Engineer: The target is a DUF1476 domain-containing protein from Bradyrhizobium sp., and the binder is a 64-residue minibinder.

Target sequence: MRDRAERYADNKARRHGTMTTLDKRENAFEAEFAHQEELKFRARERAVRNLAIWAAGRLGKAGDALDAYARDVVDADITSPAIDATIKRVAEVLAPHGIGEKEIRRMMDRLMSAADLELRSPGQPSS

Starting design: PSPEEEARAARRLERLLERYRAEGATEEDIQVMIRVYLHQLYQGGPPSEAVDEAERIYRRRRRR

Predicted structure:
């Protein structure tokens, strides 16, 4: 992993470097951007999947029905602007079971924290 | 996809995000575009098509 001083030196050379130097700096910035967004995406996707599995359990779903529900929740989250939309969608199906947005948000917060920790651990699966 | 293809797509996406922010896209719009892009990449799709899909989703949502 490149340290901060090395990235700063690369950026400072941008104005006076060769075409190859400019390409290296742009690629490093793009790689850092992609890395940060990739971690956020993976953590959110993992947390949403685990929320859906938990919710499916409360709905009495198992096997293929559980898998289908989890897939549907994750797919809908991809285009949801904020996590609030996903929480409300899950709350709509859990309301008859006495589980509201407040409990679901607490569960989601826990799952996000767990996902962030898991993704920073070496050797953890990336799915 | 090759590292060069991914780098070109990421660069193109960054320029699109910058342009759409200047045109009034909300941070929520930007985050949806990024998630769509990454979702397409993780499914093994070509990076250029992932950028196209992100833009298509944004334009569809903008028509509201």
């Amino acid at each position: 992993m490149r340290d901060r001083a090395e990235r700063y030196a690369d950026n400072k050379a941008r104005r006076h470097g060769t075409m190859t130097t400019l390409d290296k700096r742009e690629n490093a910035f793009e790689a850092e951007f992609a890395h940060q967004e990739e971690l956020k995406f993976r953590a959110r996707e993992r947390a949403v999947r685990n929320l859906a599995i938990w919710a499916a359990g409360r709905l009495g779903k198992a096997g293929d029905a559980l898998d289908a529900y989890a897939r549907d929740v994750v797919d809908a989250d991809i285009t949801s602007p904020a996590i609030d939309a996903t929480i409300k969608r899950v709350a709509e199906v859990l309301a008859p079971h006495g589980i509201g947005e407040k409990e679901i948000r607490r569960m989601m917060d826990r799952l996000m924290s767990a996902a962030d920790l898991e993704l920073r651990s070496p050797g953890q699966p990336s799915s | 996809p090759s590292p060069e293809e991914e780098a070109r797509a990421a660069r193109r996406l960054e320029r699109l995000l910058e342009r759409y922010r200047a045109e009034g896209a909300t941070e929520e719009d930007i985050q949806v575009m990024i998630r769509v892009y990454l979702h397409q990449l993780y499914q093994g799709g070509p990076p250029s098509e992932a950028v196209d899909e992100a833009e298509r989703i944004y334009r569809r949502r903008r028509r509201r």

How does the binder sit?

Analyst: Every structure and every effect on binding here comes from computation, not from experiment. The binder uses two helices. On helix 1, Arg11 forms salt bridges with target Glu26 and Glu30, while Glu14 and Leu17 lie against target Phe33. On helix 2, Ile34 and Leu38 meet target Glu37, and Arg35, Leu38, His39 and Tyr42 gather around target Phe41. Glu28 and Val32, also on helix 2, reach the target's loop around Pro81.

Engineer: Does R35K, on helix 2, leave the binder's affinity intact?

Analyst: No, predicted affinity drops. Binder Arg35 rests against target Phe41 and Arg44 and hydrogen-bonds to the backbone of target Ile78 and Ser80. With lysine, the variant has no reliable docked position. Lysine keeps the charge but lacks the flat guanidinium group, which can donate several hydrogen bonds at once, so that geometry probably matters.

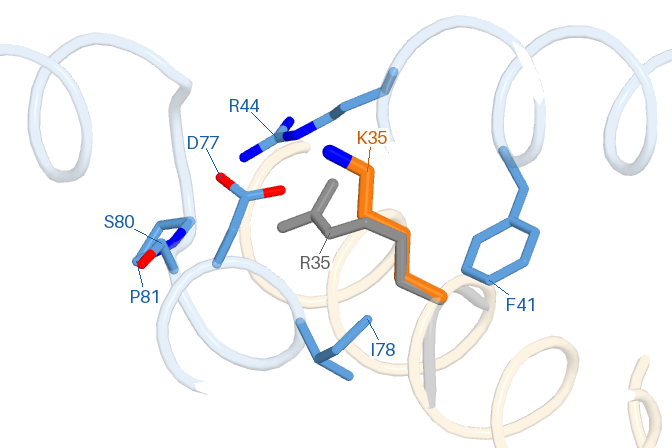
R35K laid onto the earlier design's pose near target Phe41, Arg44, Ile78 and Ser80, with the old side chain gray, the new one orange and target residues blue. These views use one predicted model apiece and draw its polar contacts as dashes; the discussion ignores those that don't recur across predictions.

Engineer: Tell me plainly whether H39T, one turn further along, helps or harms binding.

Analyst: It harms predicted binding. Binder His39 touches both target Phe41 and Ile78, spanning two parts of the site. With threonine, the placement becomes uncertain. A short, branched side chain may be unable to cover the gap that the ring fills.

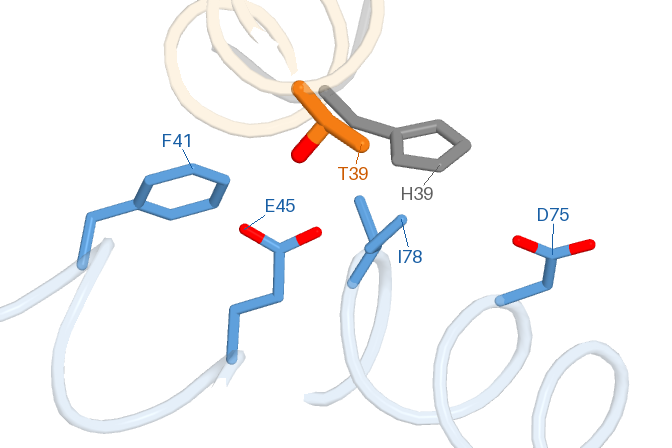
H39T with target Phe41, Glu45, Asp75 and Ile78.

Engineer: Relative to the best design so far, is the V32L variant a tighter or a looser binder?

Analyst: Looser, in the model. Val32, on binder helix 2, nestles against target Thr79 and Pro81, and the leucine variant finds no convincing fit. Both side chains are hydrophobic, so I suspect that leucine's extra length crowds the loop.

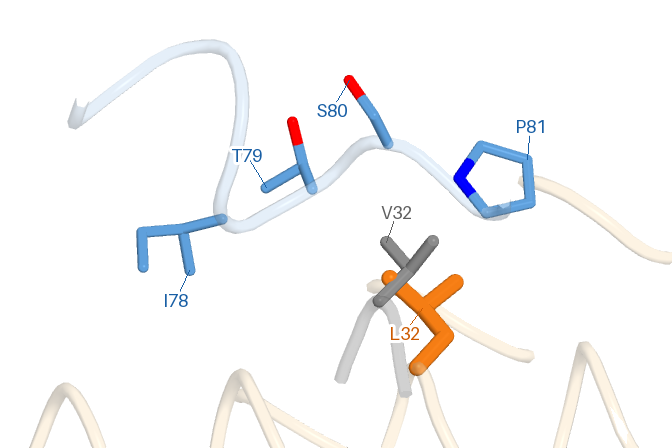
V32L beside target Ile78, Thr79, Ser80 and Pro81.

Engineer: Does E14I, on helix 1, improve affinity?

Analyst: Yes, predicted affinity improves. Binder Glu14 lies against target Phe29 and Phe33, whereas isoleucine meets target Glu30 and Phe33. A hydrocarbon side chain likely suits an aromatic ring better than a carboxylate does, especially with an acidic residue nearby. The gain comes even though binder Arg11 loses its salt bridge to target Glu26. E14I is carried forward.

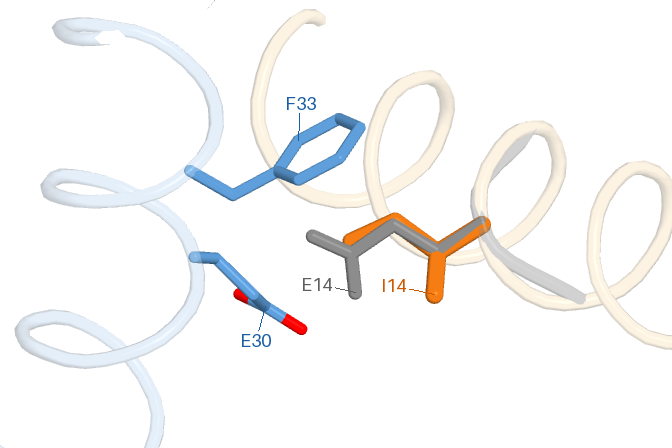
E14I near target Glu30 and Phe33, with the old binder laid onto the new pose.

Engineer: Is affinity preserved with L38R, on helix 2?

Analyst: No, computed affinity falls sharply. In the best design so far, binder Leu38 sits against target Glu37, Glu38 and Phe41. Arginine might seem a natural partner for those glutamates, yet the variant does not dock with any certainty. My inference is that this spot needs nonpolar packing against the ring and the glutamates' carbon stems, and shelters a charge poorly.

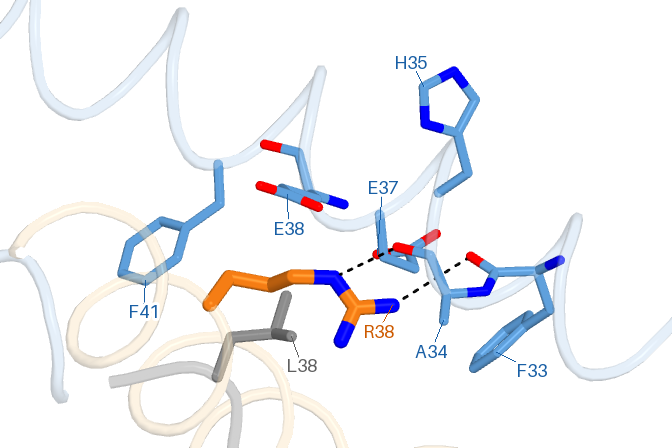
L38R with target Ala34, Glu37, Glu38 and Phe41.

Engineer: Does R35E help or harm?

Analyst: It harms binding, by prediction. Binder Arg35 is close to the like charge of target Arg44, so reversing it could offer an attraction. But no dependable pose emerges, and glutamate cannot donate hydrogen bonds to the backbone of target Ile78 and Ser80. Together with R35K, this suggests that arginine's reach and bonding pattern count for more than its charge.

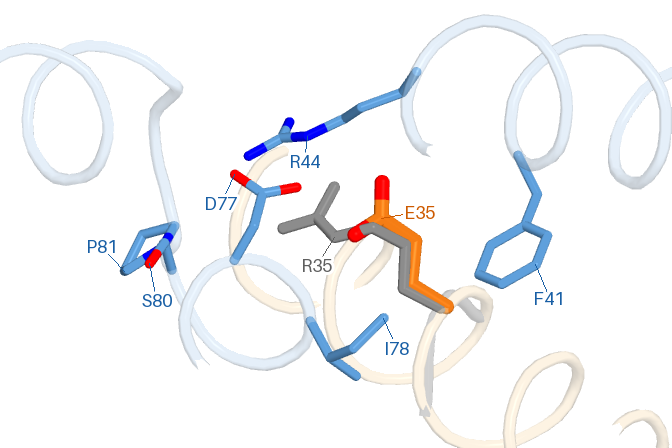
R35E laid onto the earlier design's pose, near target Phe41, Arg44, Ile78 and Ser80.

Engineer: Is a variant with both E28T and R35K, on helix 2, tighter or looser than the best design so far?

Analyst: Much looser, as modelled. Binder Glu28 normally touches target Pro81, and Arg35 holds the neighbouring backbone. With both replaced, the binder has no well-defined position. R35K is already unfavorable alone, but in an earlier design, so I cannot say how much E28T adds.

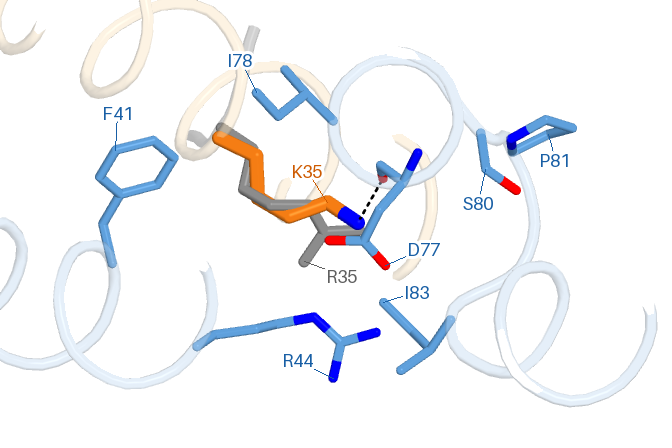
R35K in the double variant, with target Phe41, Arg44, Ile78, Ser80 and Pro81.

Engineer: Can you say whether A10I, on helix 1, improves affinity?

Analyst: Yes, predicted affinity improves greatly. Binder Ala10 makes no consistent contact with the target, while isoleucine reaches target Phe33 and Ala34. It sits one turn from binder Ile14, so it probably extends the same hydrophobic patch into space that alanine leaves empty. A10I joins E14I in the best design so far.

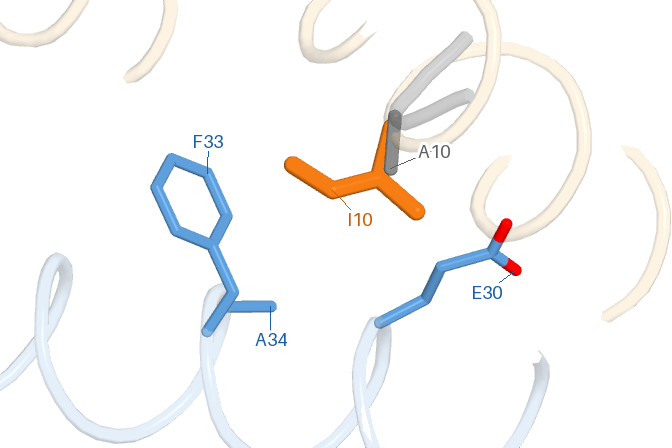
A10I facing target Glu30, Phe33 and Ala34.

Engineer: Do I14E on helix 1 and I30V on helix 2 together leave affinity intact?

Analyst: No, a large drop is predicted. Binder Ile14 contacts target Phe29, Glu30 and Phe33 in the current design. Glutamate keeps both rings but puts a negative charge near target Glu30. Elsewhere, binder Ile10 gains contact with that same Glu30, and binder Tyr42 hydrogen-bonds to target Glu38 as binder Leu38 leaves it. Binder position 30 has no lasting target contact as either residue. Undoing E14I is the likelier cause, though I30V could affect the binder's own packing.

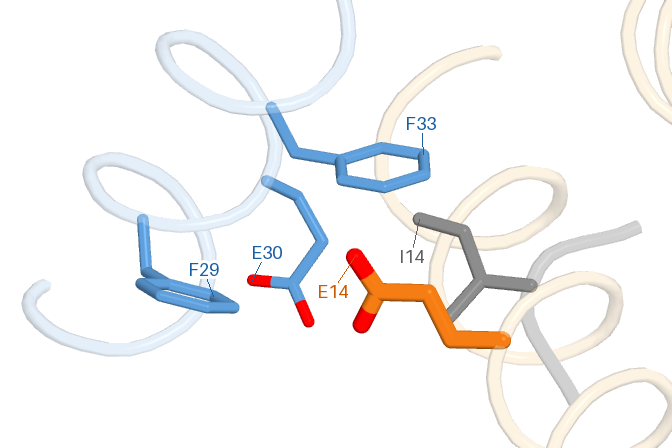
I14E with target Phe29, Glu30 and Phe33.

Engineer: Plainly, does Q31I on helix 2 help or harm?

Analyst: It harms predicted binding badly. Binder Gln31 only grazes target Glu37 and Lys40, yet with isoleucine the model cannot settle on a placement. Such light contacts don't explain so large a loss. Possibly a branched, nonpolar group fits poorly beside those charged residues.

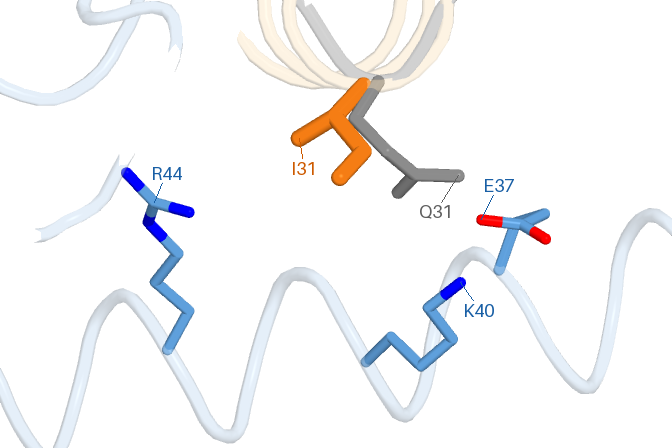
Q31I laid onto the earlier design's pose, near target Glu37, Lys40 and Arg44.

Engineer: Against the best design so far, is Y42V on helix 2 tighter or looser?

Analyst: Neither; predicted affinity is about the same. Binder Tyr42 lies against target Phe41 and Arg42. Valine keeps Phe41 and touches target Arg4 and Tyr8 in place of Arg42. The large ring appears to be dispensable here.

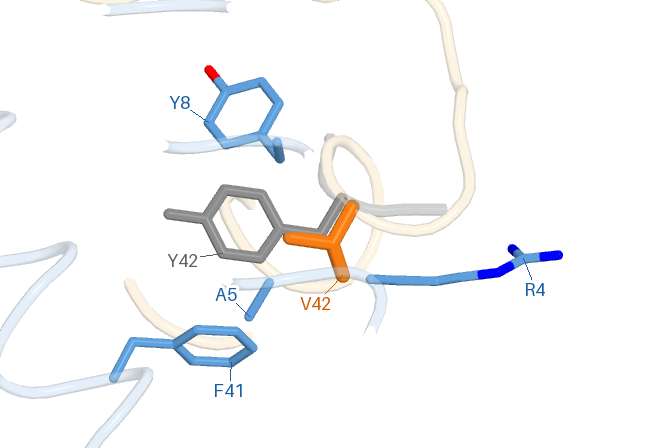
Y42V near target Arg4, Tyr8 and Phe41, with the old binder laid onto the new pose.

Engineer: Does Y42F improve affinity?

Analyst: No, computed affinity is steady. Phenylalanine retains tyrosine's contacts with target Phe41 and Arg42 and adds target Glu38, while binder Ile14 slips off target Phe29. The tyrosine hydroxyl seems to contribute little, and the design keeps Tyr42 at this step.

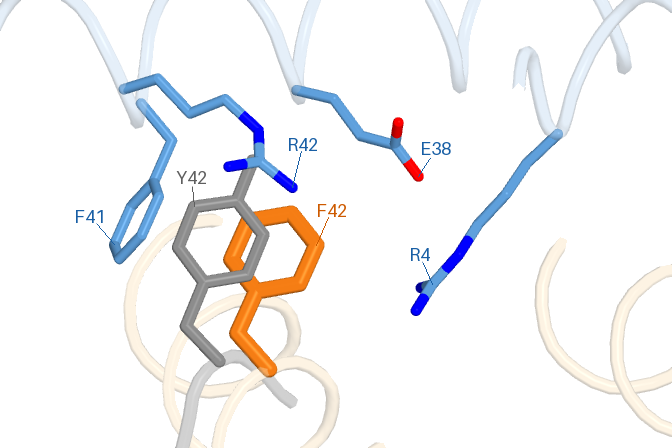
Y42F with target Glu38, Phe41 and Arg42.

Engineer: Does affinity hold with R11N on helix 1 plus I34R on helix 2?

Analyst: No, it is expected to fall steeply. Binder Arg11 forms a salt bridge with target Glu30, and binder Ile34 rests on target Phe33 and Glu37. The double variant has no trustworthy pose. Asparagine cannot make that salt bridge, and arginine brings charge to a packing position. Either could matter, and this variant does not separate them.

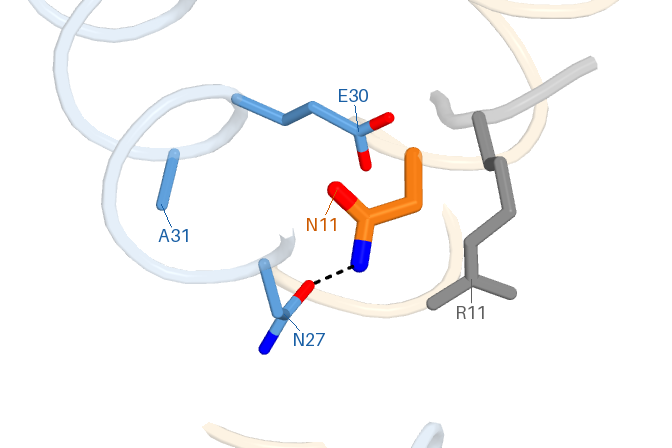
R11N with target Asn27, Glu30 and Ala31.

Engineer: Tell me whether I14S with Y42H helps or harms.

Analyst: The pair harms modelled binding. Binder Ser14 just brushes target Phe33, giving up isoleucine's packing across target Phe29, Glu30 and Phe33. Binder His42 keeps target Phe41, loses Arg42 and hydrogen-bonds to Glu38. Binder Ile10 also leaves target Phe33, and binder Leu38 leaves target Glu38. Since position 42 tolerates other replacements, thinner coverage of Phe33 is a plausible cause, but neither replacement is isolated.

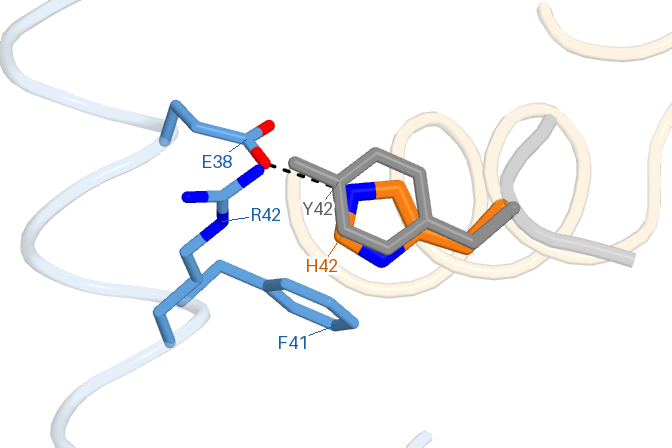
Y42H with target Glu38, Phe41 and Arg42.

Engineer: Is the E28D variant tighter or looser than the best design so far?

Analyst: Neither; the predictions roughly match. At this position on binder helix 2, the shorter aspartate still touches target Pro81 as glutamate does. Binder Ile14 loses target Phe29 without apparent cost. The loop contact does not seem to need glutamate's full length.

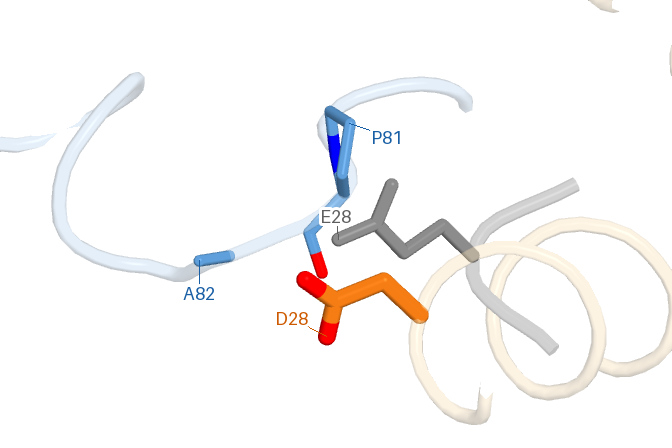
E28D beside target Pro81 and Ala82.

Engineer: Does I34R by itself improve affinity?

Analyst: No, predicted affinity drops heavily. Binder Ile34 packs against target Phe33 and Glu37, and with arginine the docking becomes unreliable. As at binder position 38, a nearby glutamate apparently does not make up for lost hydrophobic packing. This replacement could account for the loss with R11N plus I34R, which leaves the effect of R11N unknown.

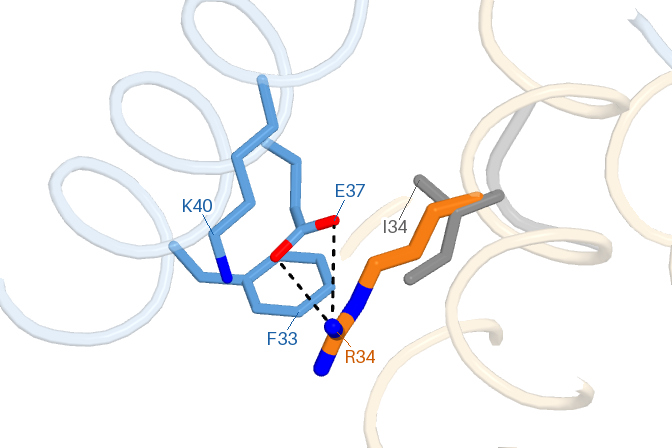
I34R with target Phe33, Glu37 and Lys40.

Engineer: Does R61L, on helix 3, leave affinity intact?

Analyst: Yes, it is predicted to be essentially intact. Binder Arg61 skims target Thr79 and Pro81. Leucine makes firmer contact with Pro81, while binder Tyr42 loses target Arg42. A new nonpolar contact at the rim seems to bring little net benefit, and Arg61 stays.

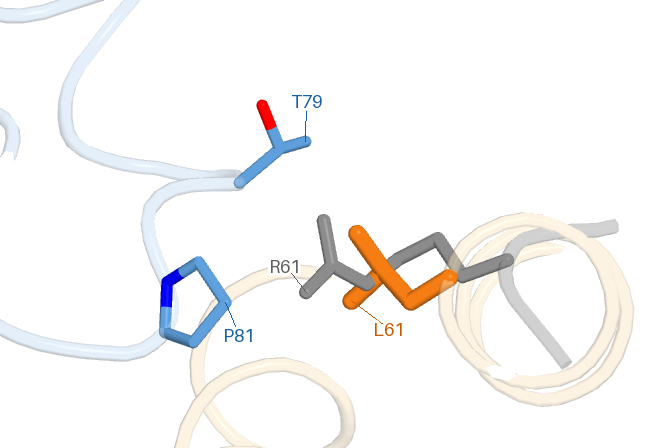
R61L near target Thr79 and Pro81.

Engineer: Does E28K help or harm?

Analyst: Neither, really, according to the model. Lysine touches target Pro81 just as binder Glu28 does, and binder Ile14 again lets go of target Phe29. With aspartate and lysine both tolerated, charge appears unimportant at this position, which makes sense against an uncharged proline.

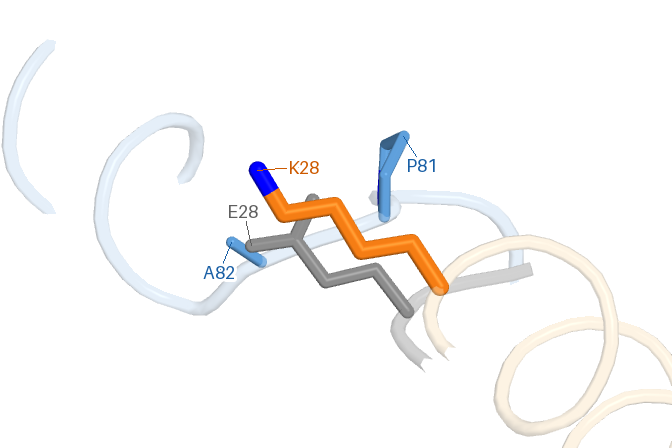
E28K beside target Pro81 and Ala82.

Engineer: Relative to the best design so far, is the variant with L38F and Y42L tighter or looser?

Analyst: Tighter, by prediction. Binder Phe38 keeps leucine's contacts with target Glu37, Glu38 and Phe41 and also reaches target Ala34. Binder Leu42 keeps target Phe41 but gives up Arg42. Elsewhere, binder Ile10 shifts from target Phe33 to Glu30, binder Ile14 loses target Phe29, and binder Val32 loses target Pro81. The broader ring may fill the site better, perhaps with room made by the smaller leucine, but the gain belongs to the pair. Both are carried forward.

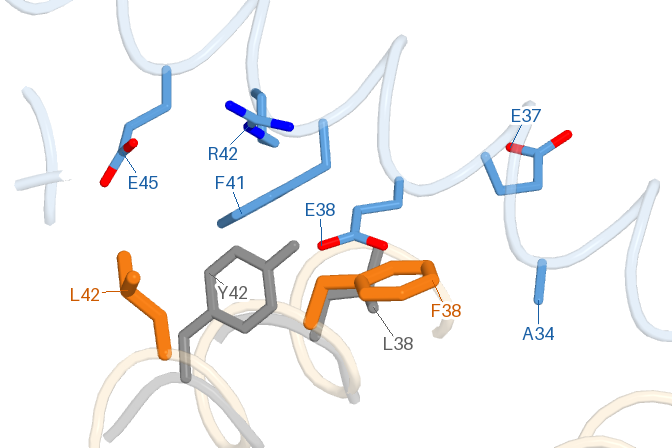
L38F and Y42L with target Ala34, Glu37, Glu38, Phe41 and Arg42.

Engineer: Which design is best overall?

Analyst: That variant, which carries A10I, E14I, L38F and Y42L. It is predicted to bind far better than the starting design, and its interface is modelled with confidence.

Final design: PSPEEEARAIRRLIRLLERYRAEGATEEDIQVMIRVYFHQLLQGGPPSEAVDEAERIYRRRRRR

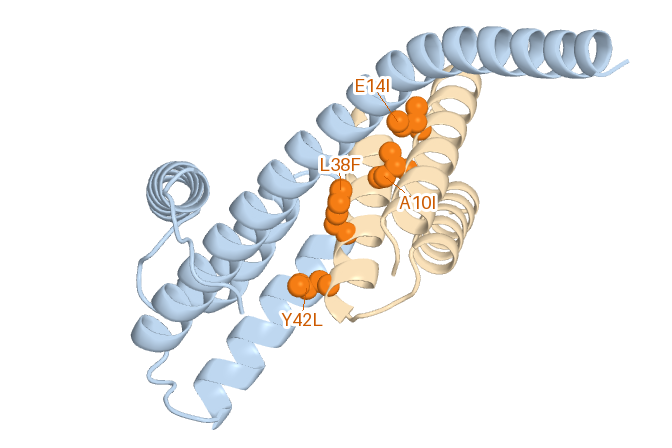
The whole final complex, with the target pale blue, the binder pale orange and the side chains that differ from the start as orange spheres.

Engineer: So what does this target want from a binder?

Analyst: The predictions favor hydrophobic packing along the target helix from Glu30 to Phe41, despite its acidic residues. That means isoleucine at binder positions 10 and 14, around target Glu30, Phe33 and Ala34, and isoleucine at binder position 34 against target Glu37. Binder position 38 suits a large nonpolar side chain, best as phenylalanine paired with Leu42.

Toward the target's loop, they favor keeping binder Arg35 for its backbone hydrogen bonds, His39 between target Phe41 and Ile78, and the compact Val32 against target Thr79. Binder Gln31 is also worth keeping, though the reason is unclear. Binder Arg11 retains its salt bridge to target Glu30, but its worth is not tested alone. Binder positions 28, 42 and 61 each tolerate the single replacements tried.

The predictions argue against arginine at binder positions 34 and 38, an acidic or small polar residue at 14, and even similar-looking replacements such as lysine at 35 or leucine at 32.